Reading a minibinder's interface with proteasome assembly chaperone 4

A phenylalanine on a target strand, approached by leucine, isoleucine and lysine side chains from the binder's first helix, marks this site on proteasome assembly chaperone 4 from Chironomini. The binder is a helical protein of 68 residues. All structures here are computed, and each verdict reflects a predicted interface rather than a measured affinity.

Target sequence: MKSTSTNFNTHLFTGEAAGQIINYRVLKMQDSIFIYIGKKDEEVLNGLAVGLLQPYNEKEAISTCILENKESQDLAQKLTVRLKKPTFISCNLNVDRLIAPIIEKHLIKEINEKPEFF

Starting binder: SRLEELFAKLAEILIYLAQTDIFKGFKSKEDFKKKFDKIKERLKSMGMSDEEIDILDKFMEEALDYID

The predicted pose of the binder on its target:
């Protein structure tokens, strides 16, 4: 039961894409980040991926899927480079080429505006 | 140890997903369990030991009982 104050460092924010409200849920862990991305009121678990920085080149990351999908893997790679720490992504949207850049934009904007949560 | 650290973070994430009020909207407990089974198979293929999988499985069963 999690009804009392905890040490979990979490952050919720929203965005809009193709007429749908998207929930972004951030869990800040010790030296790593997890971001869940899903439609408001239809949250599911369809993907999970992790990005890791290359040991000798922090401008590059590798990524792999733990549970499907390409969108989670792509975001994990990009955000790991941006955040300079291991980044886990669960992207659970029907992401096409029109929506993908919007999701990226929402994340980058929030990282820039509220970096304390990342 | 890098792989062990990764597994510990994944366990924390999965327990968080199973326990948090934020995810009360999961369509069903059974859907999450199916996805969790797929995740366990992937972690095993990545080198997570049977003992580590059993420990994770027990934590997840307890966590899922609290979602209701």
């Amino acid at each position: 039961m999690k009804s009392t104050s905890t040490n979990f460092n979490t952050h919720l924010f929203t965005g809009e894409a193709a007429g749908q409200i998207i929930n972004y849920r951030v869990l800040k862990m010790q030296d790593s980040i997890f971001i869940y991305i899903g439609k408001k009121d239809e949250e599911v678990l369809n993907g999970l991926a992790v990005g890791l920085l290359q040991p000798y080149n922090e401008k590059e990351a590798i990524s792999t899927c733990i549970l499907e999908n390409k969108e989670s893997q792509d975001l994990a790679q990009k955000l790991t480079v941006r955040l300079k720490k291991p980044t886990f992504i669960s992207c659970n949207l029907n992401v096409d080429r029109l929506i993908a850049p919007i999701i990226e934009k929402h994340l980058i904007k929030e990282i820039n505006e509220k970096p304390e949560f990342f | 140890s890098r792989l062990e650290e990764l597994f510990a973070k994944l366990a924390e994430i999965l327990i968080y997903l199973a326990q948090t009020d934020i995810f009360k909207g999961f369509k069903s407990k059974e859907d999450f369990k199916k996805k969790f089974d797929k995740i366990k198979e992937r972690l095993k293929s990545m080198g997570m030991s049977d003992e580590e999988i059993d420990i994770l499985d027990k934590f997840m069963e307890e966590a899922l009982d609290y979602i209701d």

Every substitution is in the binder, and residues belong to the binder unless marked as the target's. Each mutant is made from and compared with the current lead, initially the starting binder.

Q: What do Leu6→Tyr and Ile13→Leu do together in helix 1?

A: They are predicted to be strongly deleterious. In the current lead, Leu6 rests on target Val50 and Phe88, and Ile13 on target Met29, Phe34 and Phe88. The mutant cannot be placed reliably. This hydrophobic patch may be sensitive to shape, but neither substitution can be singled out.

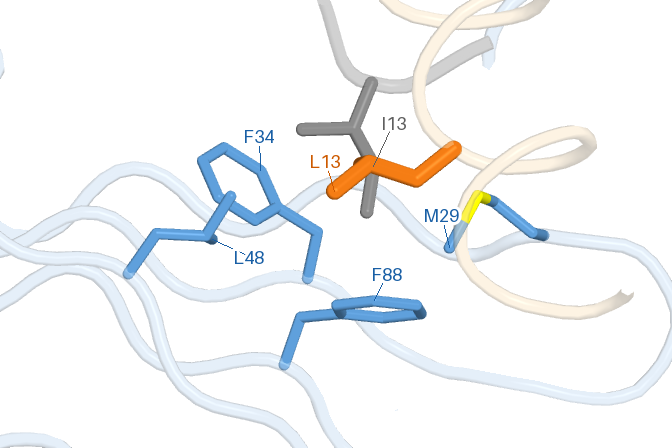
Ile13→Leu beside target Met29, Phe34 and Phe88, with the old side chain gray, the new one orange and target residues blue. Only one of the repeated predictions is pictured each time, with dashes for its possible hydrogen bonds; the text follows the consensus of the predictions, so the two can differ.

Q: How does Leu6→Ile fare with Ile39→Leu in helix 2?

A: Predicted affinity decreases. Residue 6 keeps target Phe88 but exchanges target Val50 for Leu52, and residue 39 still meets target Leu67. Lys35 loses its hydrogen bond to the backbone of target Leu45, suggesting that altered branching can disturb nearby polar contacts.

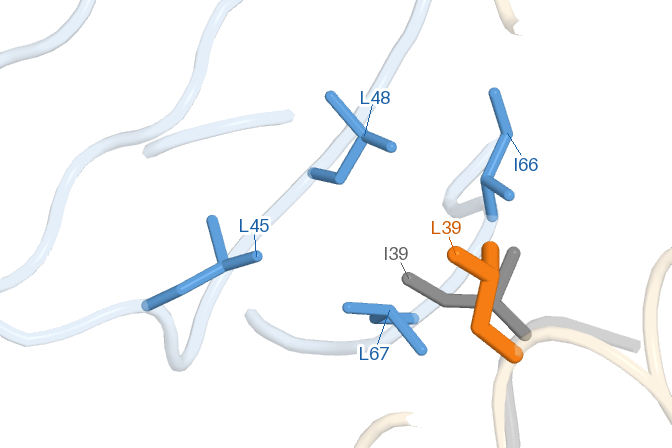
Ile39→Leu near target Ile66 and Leu67.

Q: What follows from Tyr16→His alone, in helix 1?

A: It is expected to hurt greatly. Tyrosine spans target Thr10, Leu27 and Phe34, whereas histidine reaches only the leucine. The smaller, more polar ring probably covers these strands too poorly.

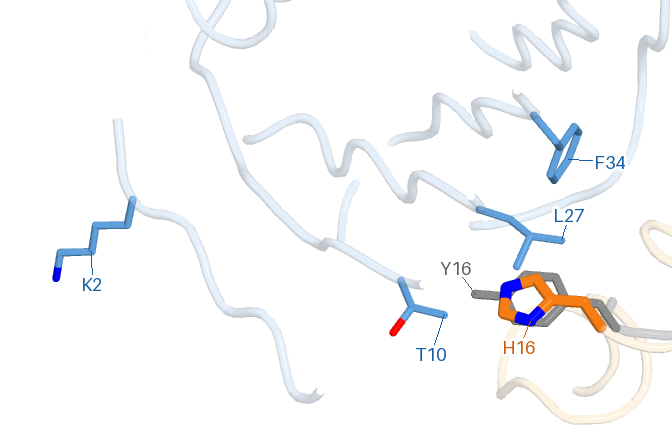
Tyr16→His with target Thr10, Leu27 and Phe34.

Q: What happens when Ile13→Pro accompanies Lys35→Thr in helix 2?

A: Predicted affinity decreases sharply. Proline keeps target Met29 and Phe34 but trades target Phe88 for Leu27, and may distort helix 1. Threonine stays against target Leu67 but lacks lysine's hydrogen bonds to target Asn46 and the target Leu45 backbone. Either change could be responsible.

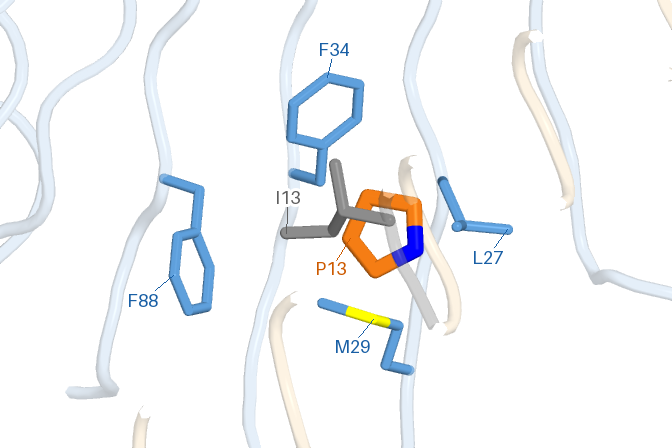
Ile13→Pro among target Leu27, Met29, Phe34 and Phe88.

Q: What is the effect of Arg2→Ile, at the start of helix 1?

A: It is predicted to be neutral, and is not kept. Neither side chain makes lasting contact with the target, which may explain why removing the charge matters little.

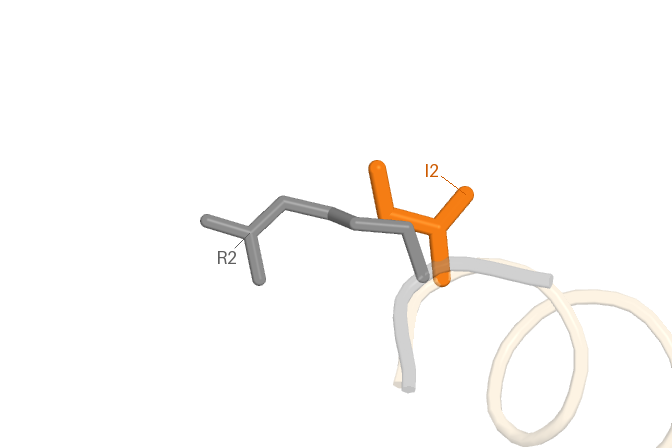
Arg2→Ile, with no target residue near enough to draw.

Q: How does the design respond to Ile39→Lys?

A: The substitution is predicted to be highly deleterious. Residue 39 moves from target Leu67 to Ile66, Lys38 also leaves that leucine, and Lys35 loses its hydrogen bonds to target Leu45 and Asn46. A charge seems ill suited to this hydrophobic stretch of target loop.

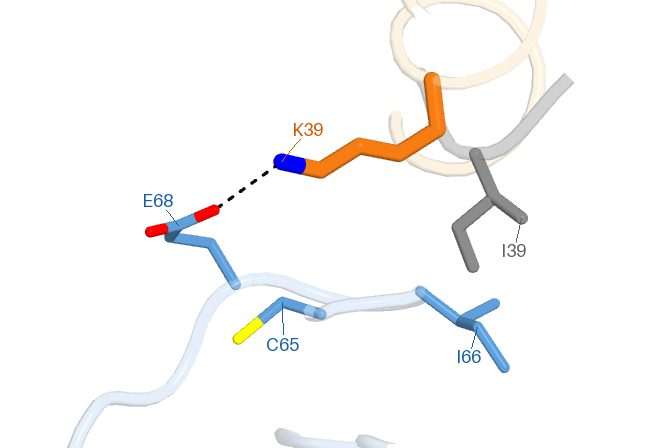
Ile39→Lys near target Cys65, Ile66 and Glu68, with the old binder overlaid on the new pose.

Q: What comes of Gln19→Glu in helix 1 plus Arg42→Ile in helix 2?

A: The pair is expected to hurt badly. Arg42 hydrogen bonds to target Thr64 and the target Cys65 backbone while lying against target Ile66, and isoleucine preserves only the nonpolar contact. Residue 19, previously free of steady contact, just grazes target Phe8. The missing bonds are a plausible cause, though this mutant does not isolate them.

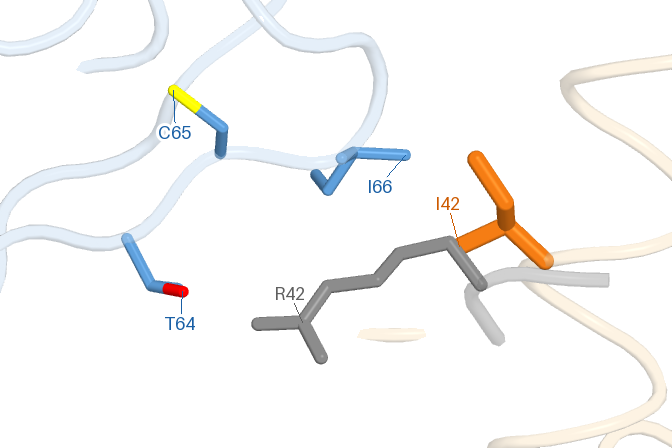
Arg42→Ile beside target Thr64, Cys65 and Ile66.

Q: What about Leu17→Arg in helix 1?

A: Predicted affinity decreases steeply. Leu17 sits against target Phe34, and with arginine no dependable binding arrangement emerges. A long, charged side chain is probably hard to bury there.

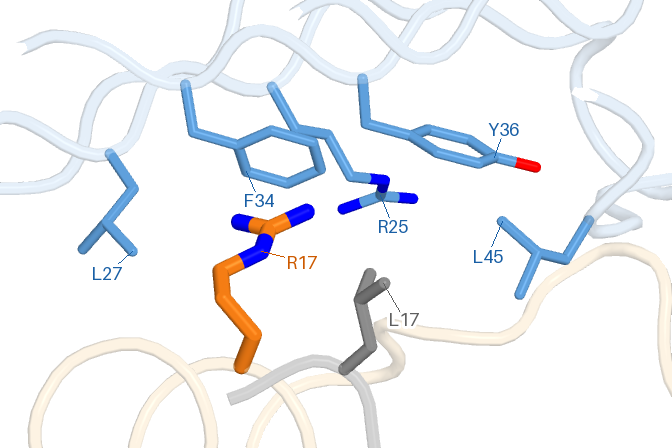
Leu17→Arg overlaid on the earlier pose, near target Arg25, Phe34 and Tyr36.

Q: How do Leu6→Gln and Leu10→Asp, both in helix 1, turn out?

A: They are predicted to be severely deleterious. Both leucines touch target Phe88, with Leu6 also on target Val50 and Leu10 on target Ile66. The mutant's placement is uncertain, plausibly because polar groups must shed water to cover this greasy surface.

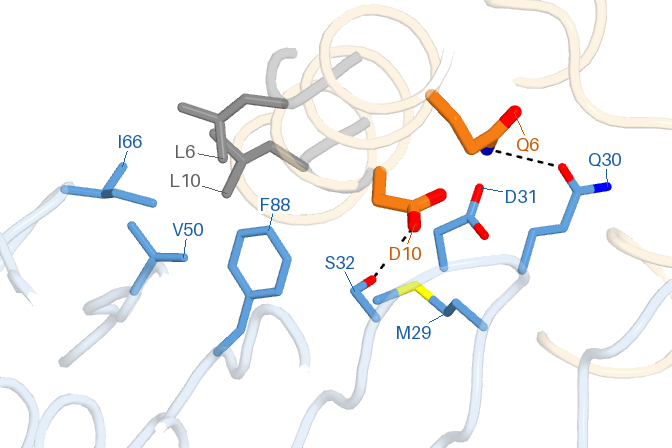
Leu6→Gln and Leu10→Asp with target Val50, Ile66 and Phe88.

Q: What results from Phe26→Leu, in the loop after helix 1, with Ile39→Leu?

A: This mutant is expected to hurt. Phe26 reaches target Leu45, while the smaller leucine finds no steady partner. Residue 39 adds target Ile66 to its contact with target Leu67, but Lys38 slips off the latter. The share of each substitution is unclear.

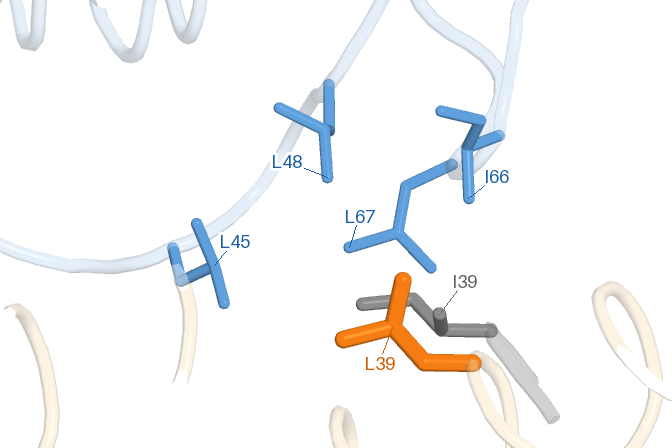
Ile39→Leu amid target Leu45, Leu48, Ile66 and Leu67.

Q: How does Tyr16→Ile perform alongside Leu43→Ile in helix 2?

A: Predicted affinity decreases greatly. Tyr16 had covered target Thr10, Leu27 and Phe34, and Leu43 had met target Ile66, but the mutant yields no trustworthy complex. Lost aromatic surface and beta branching within the helices could both contribute.

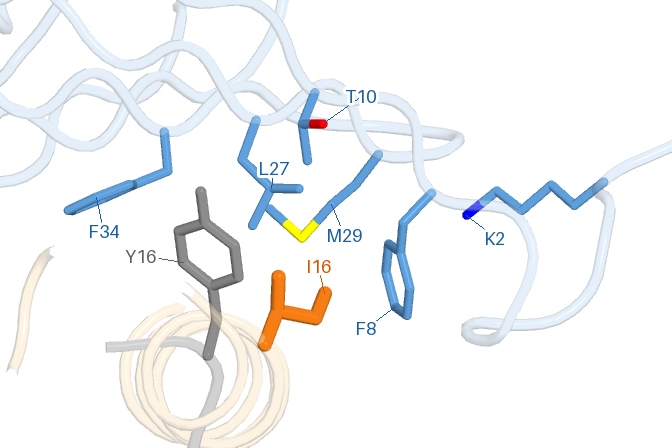
Tyr16→Ile facing target Thr10, Leu27 and Phe34.

Q: What do Glu12→Ser in helix 1 and Lys35→Tyr bring?

A: A large deleterious effect is predicted. Glutamate leans on target Met29, which serine only brushes. Tyrosine lies against target Leu45, Asn46 and Leu67, replacing lysine's hydrogen bonds with one to the target Gly47 backbone. The new contacts apparently do not offset the losses.

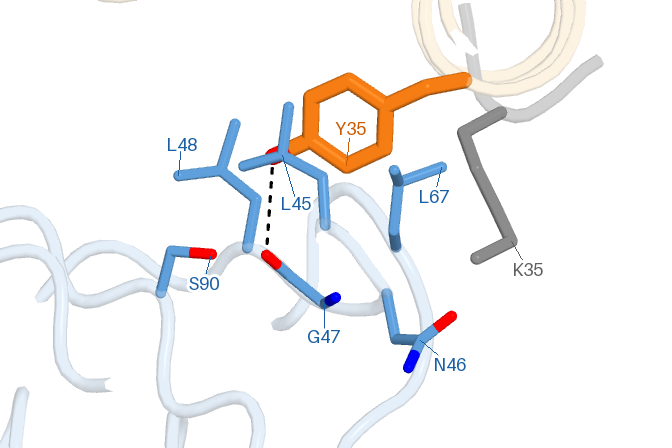
Lys35→Tyr with target Leu45, Asn46, Gly47 and Leu67.

Q: What does Ala63→Ser do in helix 3?

A: It is predicted to be beneficial, and this mutant becomes the current lead. Neither residue steadily touches the target, and elsewhere Leu10 loses contact with target Phe88. The contacts do not explain the gain.

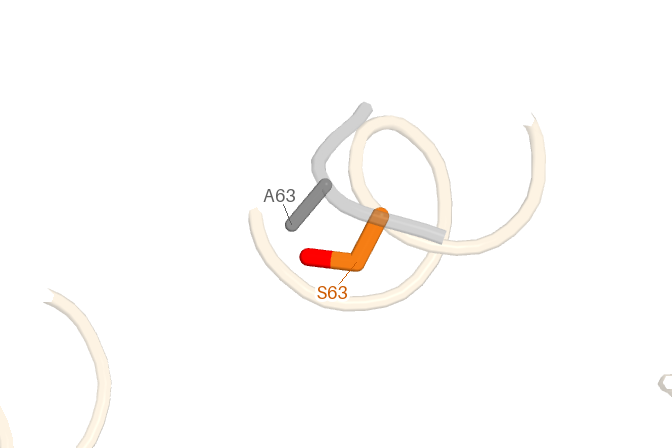
Ala63→Ser with the old binder overlaid on the new pose and no target residue within drawing range.

Q: With Ser63 carried forward, how does Arg42→Leu fare?

A: It is expected to hurt substantially. Leucine merely skims target Cys65 and Ile66 and cannot supply arginine's hydrogen bonds. Lys38 also loses its salt bridge to target Glu68. Made alone, this substitution suggests that arginine's reach and polar tip matter.

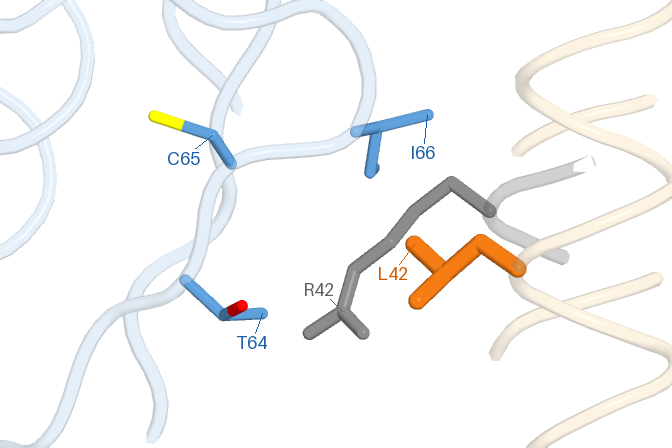
Arg42→Leu next to target Thr64, Cys65 and Ile66.

Q: What happens with Leu6→Gln and Arg42→Asn?

A: Predicted affinity decreases drastically, and the binder sits differently. Residue 6 leaves target Val50 and Phe88 for a glancing contact with target Leu45. Asn42 has no steady partner, perhaps being too short to bond as arginine does, although the shifted binder obscures the cause.

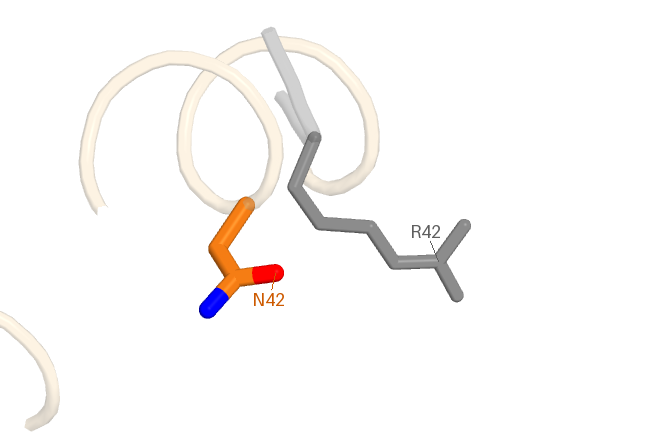
Arg42→Asn with the old binder superposed on the new pose and no target residue close enough to show.

Q: What does Ile39→Leu do by itself?

A: It is predicted to be deleterious. In the current lead, Ile39 touches target Ile66 and Leu67. Leucine keeps only the former, and Lys35 and Lys38 also lose the latter. Isoleucine's shape seems to fit better, consistent with both earlier mutants containing Leu39.

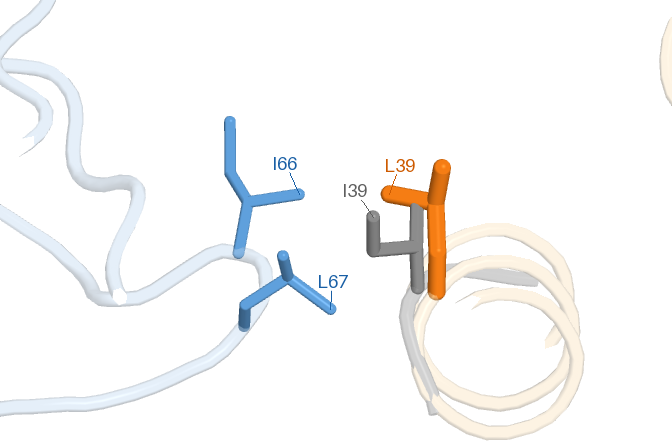
Ile39→Leu alongside target Ile66 and Leu67.

Q: How does Arg2→Met combine with Ile22→Asp in the loop after helix 1?

A: The pair is predicted to be neutral, so the current lead stays. Residue 2 still lacks a steady partner. Ile22 contacts target Tyr36, Glu43, Val44 and Leu45, whereas aspartate forms a salt bridge and a backbone hydrogen bond with target Arg25. Polar gains may roughly balance lost packing.

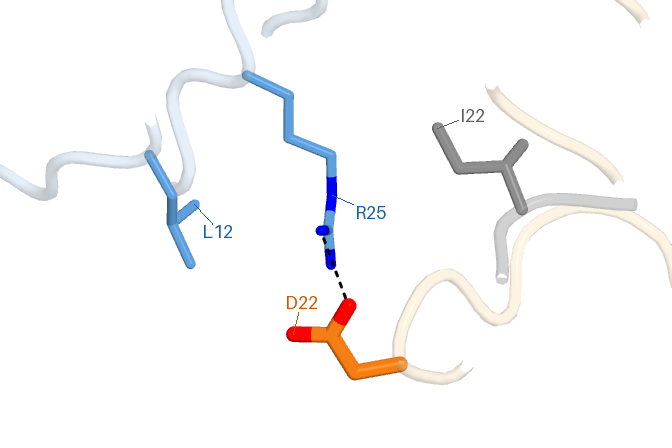
Ile22→Asp near target Leu12 and Arg25, with the old binder overlaid on the new pose.

Q: What is the effect of Leu10→Thr and Thr20→Asn, both in helix 1?

A: They are expected to help, and both are kept. Thr20 only grazes target Arg25, while asparagine hydrogen bonds to it. Residue 10 remains peripheral, brushing target Leu48 before and target Leu48, Ile66 and Phe88 after. Tyr16 shifts from target Phe8 and Thr10 toward target Arg25, and Leu17 gains target Tyr36. The new bond is a plausible contributor, but neither substitution is tested alone.

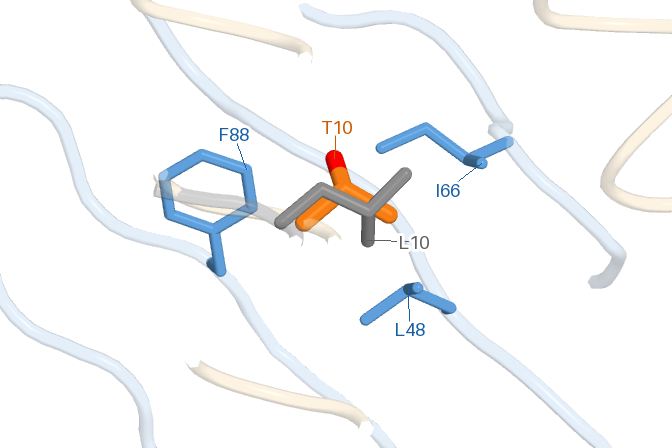
Leu10→Thr with target Leu48, Ile66 and Phe88.

The best design carries Leu10→Thr, Thr20→Asn and Ala63→Ser. Its interface is modelled with confidence and predicted to be far better than the starting one.

Final binder: SRLEELFAKTAEILIYLAQNDIFKGFKSKEDFKKKFDKIKERLKSMGMSDEEIDILDKFMEESLDYID

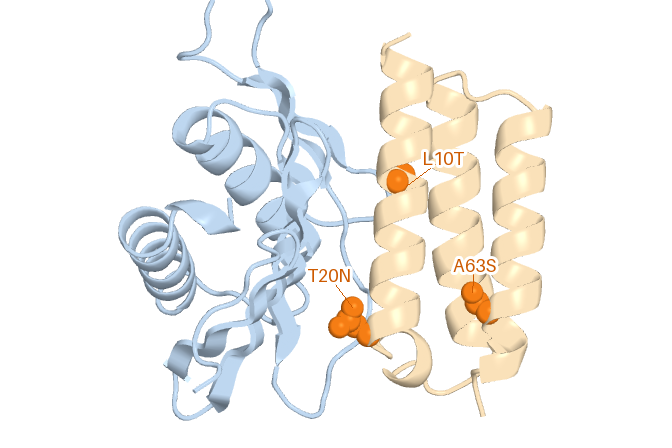
The final complex, with the target pale blue, the binder pale orange and side chains that differ from the start as orange spheres.

For this target, the predictions favor a hydrophobic face on helix 1: Leu6 and Ile13 around target Phe88, with Leu17 and a large aromatic Tyr16 over target Phe34. On helix 2 they favor isoleucine at 39 against target Leu67, and arginine at 42 bonding to target Thr64 and Cys65. Lys35 at target Asn46, Phe26 at target Leu45 and Leu43 at target Ile66 also appear worth keeping, though the evidence comes from paired substitutions.

Polar groups look best suited to places with a partner, as with Asn20 at target Arg25. The predictions disfavor positive charge at 17 or 39, a polar pair at 6 and 10, smaller side chains at 16 or 42, and treating leucine and isoleucine as interchangeable.